# Antibody substitutions at a helix and loop surface of CzrA

The binder, an antibody Fv, covers a surface of the Arachnia HTH-type transcriptional repressor CzrA where a short loop joins two helices and a third helix lies alongside. This surface combines nonpolar side chains, exposed backbone and an acidic residue.

Target sequence: MDGVPAARISDYEPVSALFKALANPVRAAIVHLLSDRERTVGQLVEALGLPQPLVSQHLRVLRGALMVATRRQGQEIWYSVCDQHVAHILGDAMKHTQEGKHDHDH

Starting binder: VH: QVQLQQSDAELVKPGASVKISCKASGYTDRIYTIHWVKQKPEQGLEWIGYILPGIGLTKYNEKFKGKATLTADKSSSTAYMQLNSLTSEDSAVYFCKMNIGYYWGQGTTLTVSS VL: DIVMTQSQKFMSTSLGNRVSVTCKASQNVKSNLAWFQQKPGQSPKTLIYSADRRNSGVPDRFTGSGSGTDFTLTINNVQSEDLAEYFCQQYYGYVFTFGGGTKLEIK

Folding the sequences together gives this model.
Amino acid sequence: MDGVPAARISDYEPVSALFKALANPVRAAIVHLLSDRERTVGQLVEALGLPQPLVSQHLRVLRGALMVATRRQGQEIWYSVCDQHVAHILGDAMKHTQEGKHDHDH
Amino acid sequence: QVQLQQSDAELVKPGASVKISCKASGYTDRIYTIHWVKQKPEQGLEWIGYILPGIGLTKYNEKFKGKATLTADKSSSTAYMQLNSLTSEDSAVYFCKMNIGYYWGQGTTLTVSS
Amino acid sequence: DIVMTQSQKFMSTSLGNRVSVTCKASQNVKSNLAWFQQKPGQSPKTLIYSADRRNSGVPDRFTGSGSGTDFTLTINNVQSEDLAEYFCQQYYGYVFTFGGGTKLEIK
Repeated sequence: MDGVPAARISDYEPVSALFKALANPVRAAIVHLLSDRERTVGQLVEALGLPQPLVSQHLRVLRGALMVATRRQGQEIWYSVCDQHVAHILGDAMKHTQEGKHDHDH
Repeated sequence: QVQLQQSDAELVKPGASVKISCKASGYTDRIYTIHWVKQKPEQGLEWIGYILPGIGLTKYNEKFKGKATLTADKSSSTAYMQLNSLTSEDSAVYFCKMNIGYYWGQGTTLTVSS
Repeated sequence: DIVMTQSQKFMSTSLGNRVSVTCKASQNVKSNLAWFQQKPGQSPKTLIYSADRRNSGVPDRFTGSGSGTDFTLTINNVQSEDLAEYFCQQYYGYVFTFGGGTKLEIK
């Protein structure tokens, strides 16, 4: 009669929110740029050539989804991926989509 | 070494359409945007819009919606701008640039003459 | 749209002098401002981005300053090859806009 606790639907909601945050190409690109080093909003704008309010809006979504963290240094706010799991999730997803590409290209 | 090579000058009649190309080399496996800029003689520069090649995300200056259409072919690292329903007001030099302007194309002169 | 104003359309100076080109935004653009140099018959070349950061290969006699609404490009020790038109551009808003340009003449 010892029951192993069943996973509740609420246990999957944080995972769902993480993937929902990555379901945007600009947000995925931002996470990719943040995977190798931390960057300011200005550096992300420079790397992407996109308007700052758009980049800031995406960073807000990523932060709310616990994918990026901030560090203040002086008047600058530096963004980074929260941990290596975020970088690995994106990296694995990118590898998966590239491997499928070879099978379908003619 | 990044280069943006644009297509040759065009001389066209009013009412025609033209497609200007901008081929990127040297940095094309990375994320970037291609922006298009219009410059008329003795006038300033006007931003037309951008495209993020590979993804196809575009944004237009409202002034150029319906006039300009931005596309890209990621396999050839080439961005395109099509200009429709040409008038003499469209005669200008058109530039492409990467991101906030790290690299600029050489410009494509468009002359619309009856 | 964010209007960028370069109030001086023409400036004249002598070799070795210091000149300042100004640019004013109609609203706060933070530090999202670039300066371009365009020599006659050529495409623009980026001098400064992020208001005060020199692009690769740009001599250190070119400096940018300012934030928010008021920006300055300063050229120290002006050289003959600095004969050009100088434009500012904001890239903060959803629509990017250029200043009207300042033509620098070297006597």

H: and L: mark the binder's heavy and light chains, and unprefixed residues belong to the target. Numbering is sequential along each chain. The target's loop comprises Gly49, Leu50 and Pro51, with Val45 to Leu48 before it, Gln52 to Leu54 after it, and Pro25 and Ala29 on the third helix.

All structures and binding effects here are computed and await experimental confirmation. Each candidate is built from and compared with the baseline, the best design so far.

## 1. H:Ile55Tyr and L:Tyr91Gly

With H:Ile55Tyr and L:Tyr91Gly in place, the binder is predicted to fall far below the baseline. H:Ile55 originally rests against Pro25 and L:Tyr91 against Val45, but the candidate cannot be placed reliably on the target. Added bulk at the first site or a cavity at the second could be responsible.

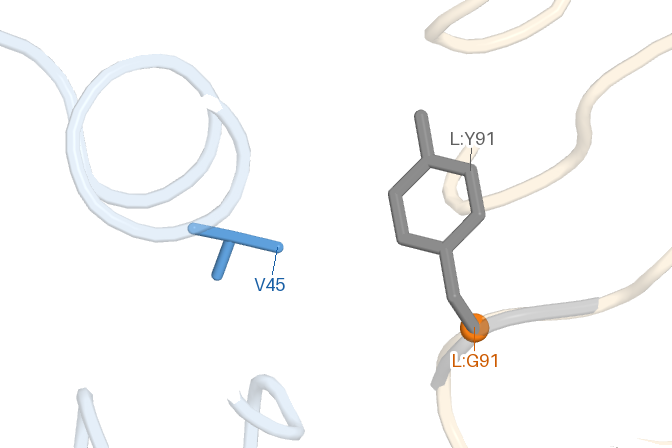
L:Tyr91Gly near Val45, overlaid on the earlier pose, with the old side chain gray, the new residue orange and the target blue. These views use one predicted model apiece and draw its polar contacts as dashes; the text counts only contacts that most of the models share.

## 2. H:Ile55Arg and H:Leu57Ile

According to the model, H:Ile55Arg with H:Leu57Ile likely weakens binding severely. The baseline residues meet Pro25 and graze Val26, respectively, while the candidate has no dependable pose. A long, charged arginine may suit this nonpolar patch poorly, although its effect cannot be separated from its partner's.

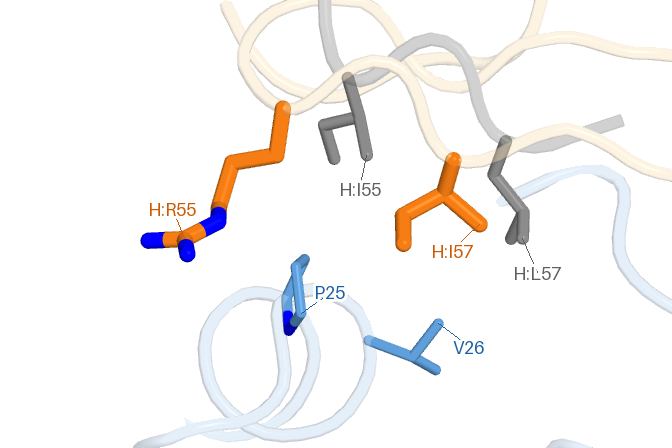
H:Ile55Arg and H:Leu57Ile with Pro25 and Val26.

## 3. H:Thr33Tyr and L:Tyr94Val

For H:Thr33Tyr with L:Tyr94Val, the prediction is a large loss of binding. H:Thr33 normally hydrogen-bonds to the Leu48 backbone and touches Leu50, while L:Tyr94 covers Pro51, Pro53 and Leu54. No convincing arrangement emerges, perhaps because a ring crowds the first site or valine underfills the second.

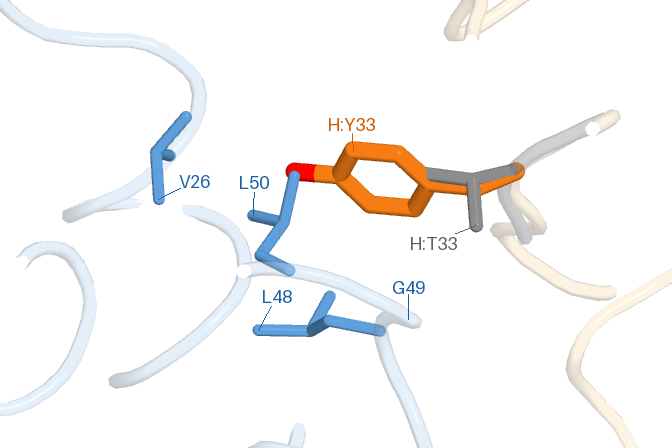
H:Thr33Tyr near Leu48, Gly49 and Leu50, overlaid on the earlier pose.

## 4. L:Tyr49Trp and L:Gly93Ala

In this binder, L:Tyr49Trp and L:Gly93Ala are expected to reduce binding sharply. The framework residue L:Tyr49 lies against Glu46 in the baseline, and L:Gly93 just brushes Pro51. Both replacements add volume, which may not fit, but the candidate's pose is too uncertain to tell.

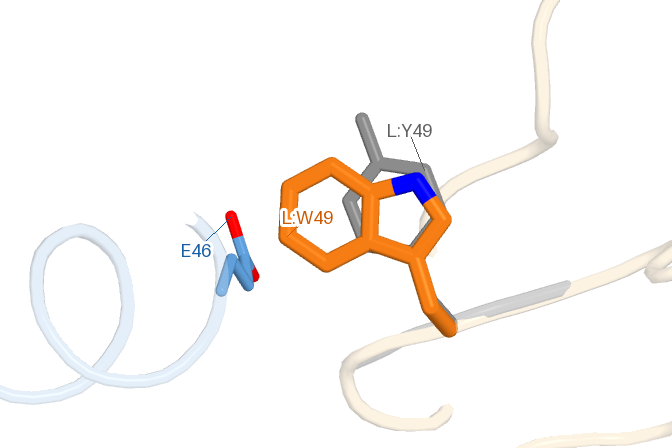
L:Tyr49Trp near Glu46, overlaid on the earlier pose.

## 5. H:Ile55Val and H:Thr58Ile

With H:Ile55Val and H:Thr58Ile, the modelled binder outperforms the baseline. Valine preserves the Pro25 contact with a smaller nonpolar side chain, and H:58 makes no lasting target contact before or after. The contacts therefore do not explain the gain or assign it to either substitution. Both enter the baseline.

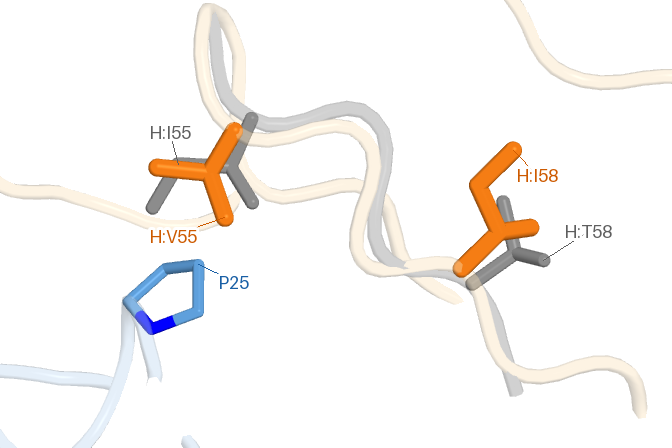
H:Ile55Val and H:Thr58Ile with Pro25.

## 6. L:Ser50Asn and L:Tyr94Val

The model indicates that L:Ser50Asn with L:Tyr94Val greatly diminishes binding. In the baseline, L:Ser50 hydrogen-bonds to Glu46 and L:Tyr94 lies over Pro51 and Pro53, whereas the candidate's placement is unresolved. Asparagine may be too long to reproduce the serine bond, and valine lacks the flat face that prolines often favor.

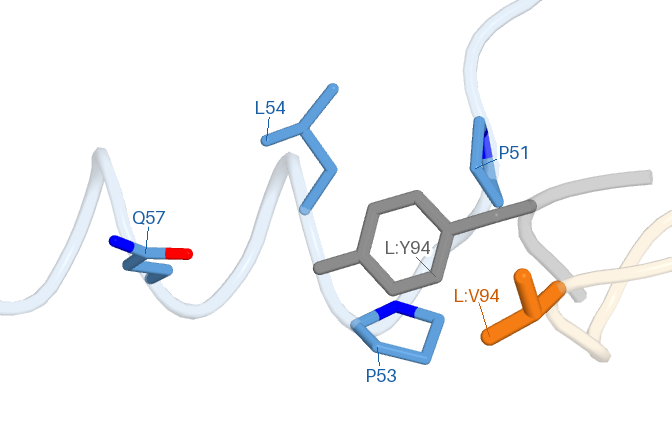
L:Tyr94Val with Pro51, Pro53, Leu54 and Gln57.

## 7. H:Tyr102Arg

For H:Tyr102Arg, the predicted result is stronger binding. The tyrosine sits against Glu46, yet the arginine forms no persistent target contact. A positive charge near the acidic Glu46 might help at a distance, but no direct contact accounts for the improvement. The substitution is carried forward.

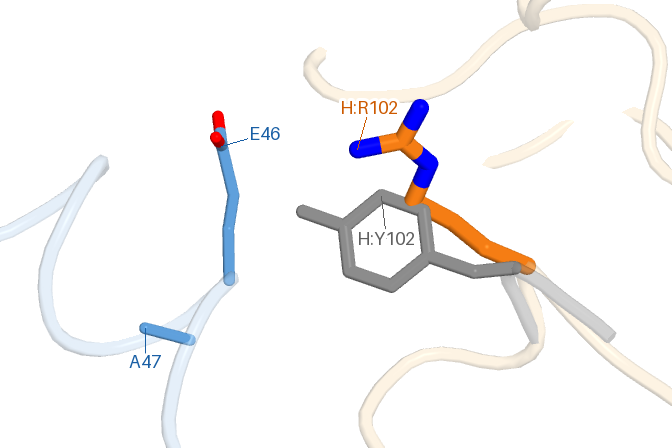
H:Tyr102Arg with Glu46 and Ala47.

## 8. H:Thr33Gln and L:Ser50Lys

In this binder, H:Thr33Gln and L:Ser50Lys lower predicted binding drastically. They replace short hydroxyl-bearing residues: H:Thr33 bonds to the Leu48 and Gly49 backbone, and L:Ser50 to Glu46. The model finds no trustworthy pose. Longer side chains may overshoot these close partners, even though lysine complements the charge of Glu46.

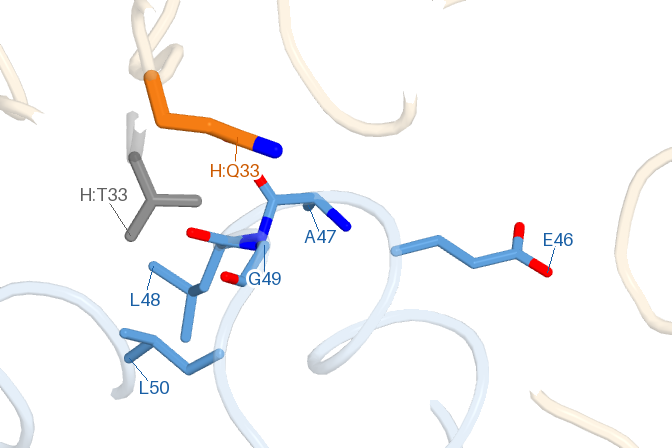
H:Thr33Gln with the target stretch from Glu46 to Leu50.

## 9. H:Asp29Asn

With H:Asp29Asn in place, the binder is predicted to roughly match the baseline. Neither residue engages the target consistently, so removing this negative charge appears to matter little. The baseline keeps aspartate.

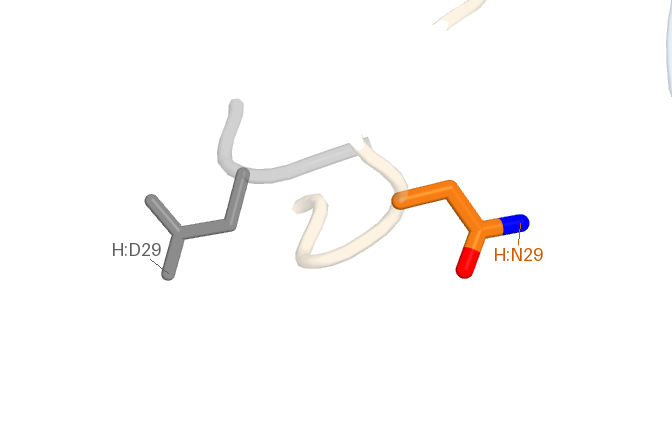
H:Asp29Asn, with the old binder overlaid on the new pose and no target residue close enough to draw.

## 10. L:Asp52Ser and L:Phe96Gln

By the model's estimate, L:Asp52Ser with L:Phe96Gln likely enhances binding. L:52 has no stable target contact in either form. Glutamine gives up the contact of L:Phe96 with Pro51, and H:Tyr50 also loses Pro51, while L:Tyr94 gains Leu54. Resettling around the loop or removal of a negative charge near an acidic surface could contribute, but neither effect is isolated. Both substitutions join the baseline.

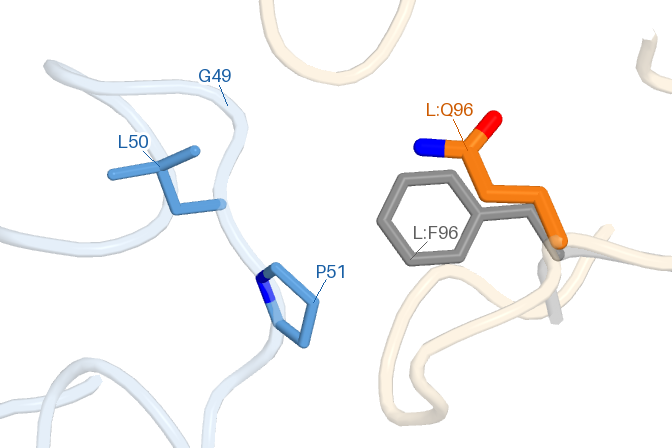
L:Phe96Gln with Gly49, Leu50 and Pro51.

## 11. H:Asp29Asn

For H:Asp29Asn on the updated baseline, the prediction is essentially unchanged binding. The position again has no regular contact with the target, and the substitution is not adopted.

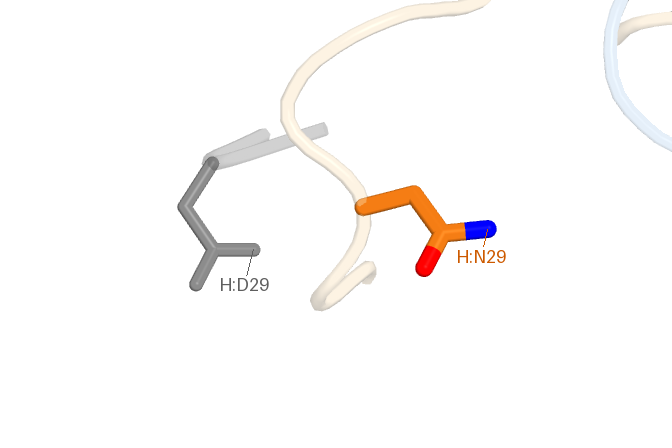
H:Asp29Asn, shown by overlaying the old binder on the new pose, with no target residue in drawing range.

## 12. L:Tyr91Ser

In this binder, L:Tyr91Ser is computed to reduce binding heavily. Serine loses the tyrosine's contact with Val45 and only skims Pro51 and Gln52. H:Thr33 loses its hydrogen bond to the Gly49 backbone, H:Asn99 its contact with Gly49, and L:Tyr92 its backbone bond to Gln52. Because one substitution causes all this, the ring likely supports the interface across both chains.

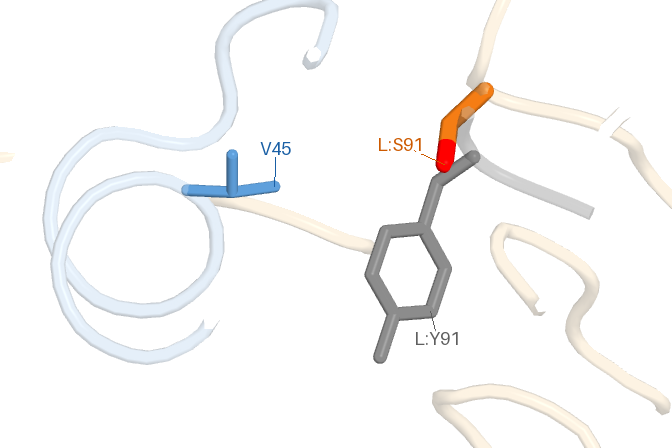
L:Tyr91Ser with Val45.

## 13. H:Ile100Gly and L:Tyr91Asn

With H:Ile100Gly and L:Tyr91Asn, the modelled binder greatly underperforms the baseline. Both original side chains cover Val45, and H:Ile100 also touches Glu46. Instead, glycine bonds to the Glu46 backbone and asparagine to the Leu50 backbone.

H:Tyr50, H:Asn99 and L:Asn32 gain contacts with Pro51, Ala47 and Gln52, respectively, but H:Asn99 again loses Gly49 and L:Tyr92 its Gln52 backbone bond. The new interactions apparently cannot make up for these losses and the uncovering of Val45.

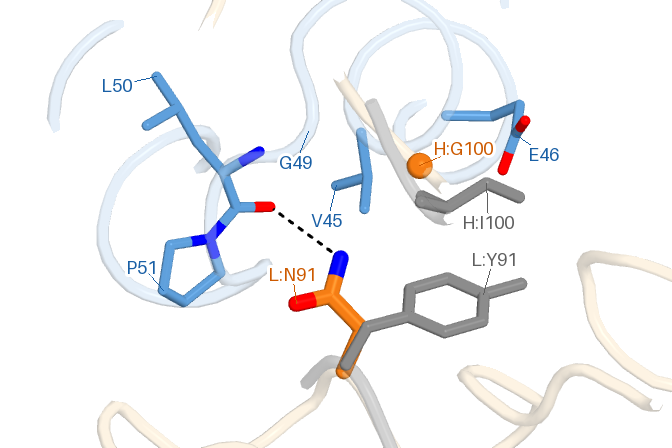
L:Tyr91Asn and H:Ile100Gly with Val45, Glu46 and the Gly49 to Pro51 loop.

## 14. H:Asp29Asn and H:Leu52Phe

The model suggests that H:Asp29Asn with H:Leu52Phe has little effect on binding. H:29 remains uninvolved. Phenylalanine reaches Leu48 and Leu50, where the leucine had no steady contact, and H:Ile31 newly meets the target's His32. The added contact brings no evident net benefit, and the baseline stands.

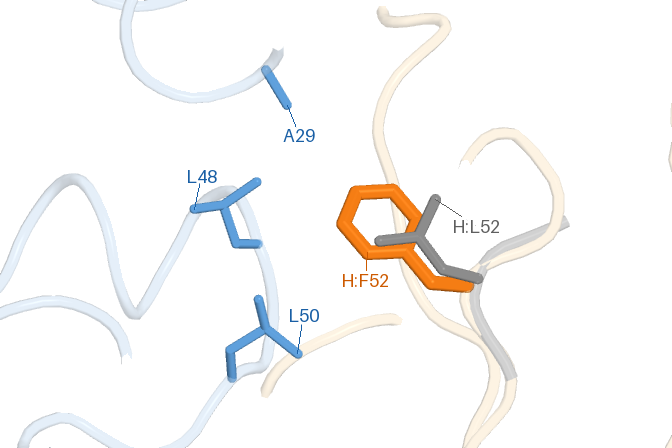
H:Leu52Phe with Ala29, Leu48 and Leu50.

## 15. H:Tyr50Ile and L:Tyr94Ile

For H:Tyr50Ile with L:Tyr94Ile, the forecast is much weaker binding. H:Tyr50 presses against Leu50, whereas isoleucine scarcely reaches Gly49 and Leu50. At L:94, isoleucine keeps Pro51 but loses Pro53 and Leu54. Although H:Ile31 gains Pro25, the branched side chains seem unable to replace the reach of the rings.

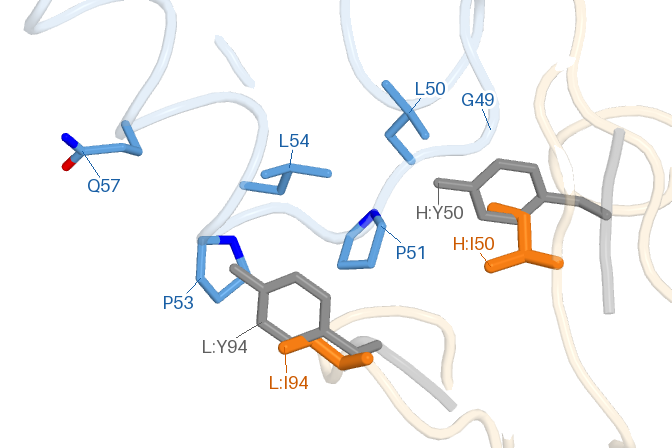
L:Tyr94Ile and H:Tyr50Ile with Leu50, Pro51, Pro53 and Leu54.

## 16. L:Ser50Lys and L:Tyr92Asn

In this binder, L:Ser50Lys and L:Tyr92Asn cause a steep predicted drop in binding. Lysine trades the serine's Glu46 hydrogen bond for glancing contact with Gly42 and Glu46. L:Tyr92 bonds backbone to backbone with Gln52 and lies against Gln52 and Pro53, while asparagine only brushes Pro51 to Pro53. H:Tyr50 regains Pro51, which apparently does not offset the two loosened sites.

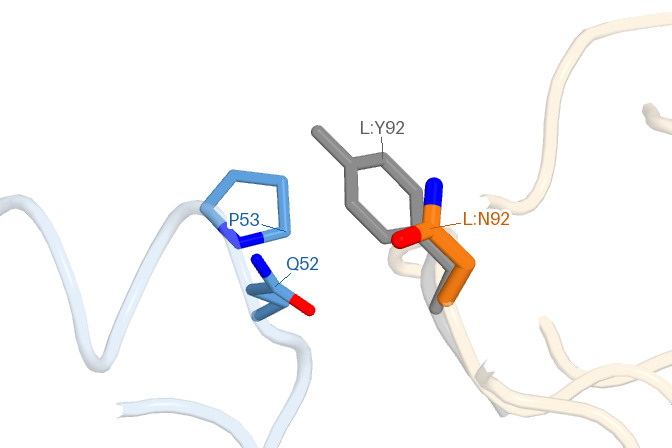
L:Tyr92Asn with Gln52 and Pro53.

## The resulting design

Candidate 10 is the best overall, carrying H:Ile55Val, H:Thr58Ile, H:Tyr102Arg, L:Asp52Ser and L:Phe96Gln. Its interface is modelled with confidence, and its predicted binding is far better than that of the starting binder.

Final binder: VH: QVQLQQSDAELVKPGASVKISCKASGYTDRIYTIHWVKQKPEQGLEWIGYILPGVGLIKYNEKFKGKATLTADKSSSTAYMQLNSLTSEDSAVYFCKMNIGRYWGQGTTLTVSS VL: DIVMTQSQKFMSTSLGNRVSVTCKASQNVKSNLAWFQQKPGQSPKTLIYSASRRNSGVPDRFTGSGSGTDFTLTINNVQSEDLAEYFCQQYYGYVQTFGGGTKLEIK

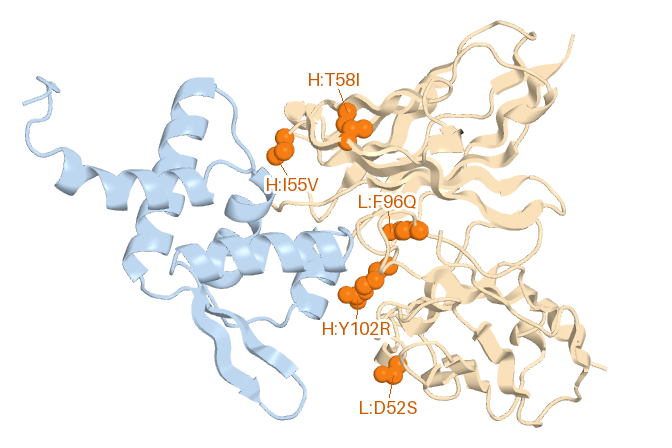
The final complex, with the target pale blue, the binder pale orange and side chains differing from the start as orange spheres.

## What the predictions favor

The predictions favor aromatic cover on both sides of the target's loop. L:Tyr91, joined by H:Ile100, covers Val45 and is the only contact shown to be critical by a single substitution. H:Tyr50 meets Leu50, L:Tyr92 meets Gln52 and Pro53, and L:Tyr94 spans Pro51, Pro53 and Leu54.

Compact polar residues suit the exposed backbone from Ala47 to Gly49, which H:Thr33, H:His35 and H:Asn99 hydrogen-bond, while L:Asn32 bonds to Gln52. Glu46 takes a hydrogen bond from L:Ser50, a salt bridge from L:Arg53 and packing from L:Tyr49. Modest nonpolar side chains, H:Val55 and H:Ile31, fit Pro25 and Ala29.

The model disfavors shrinking the tyrosines at H:50, L:91, L:92 and L:94 or enlarging H:33, H:55, L:49 and L:50, although most of this evidence comes from paired substitutions. Extra contacts alone do not ensure a predicted gain. The favored designs preserve the central rings and hydrogen bonds while varying the positions around them.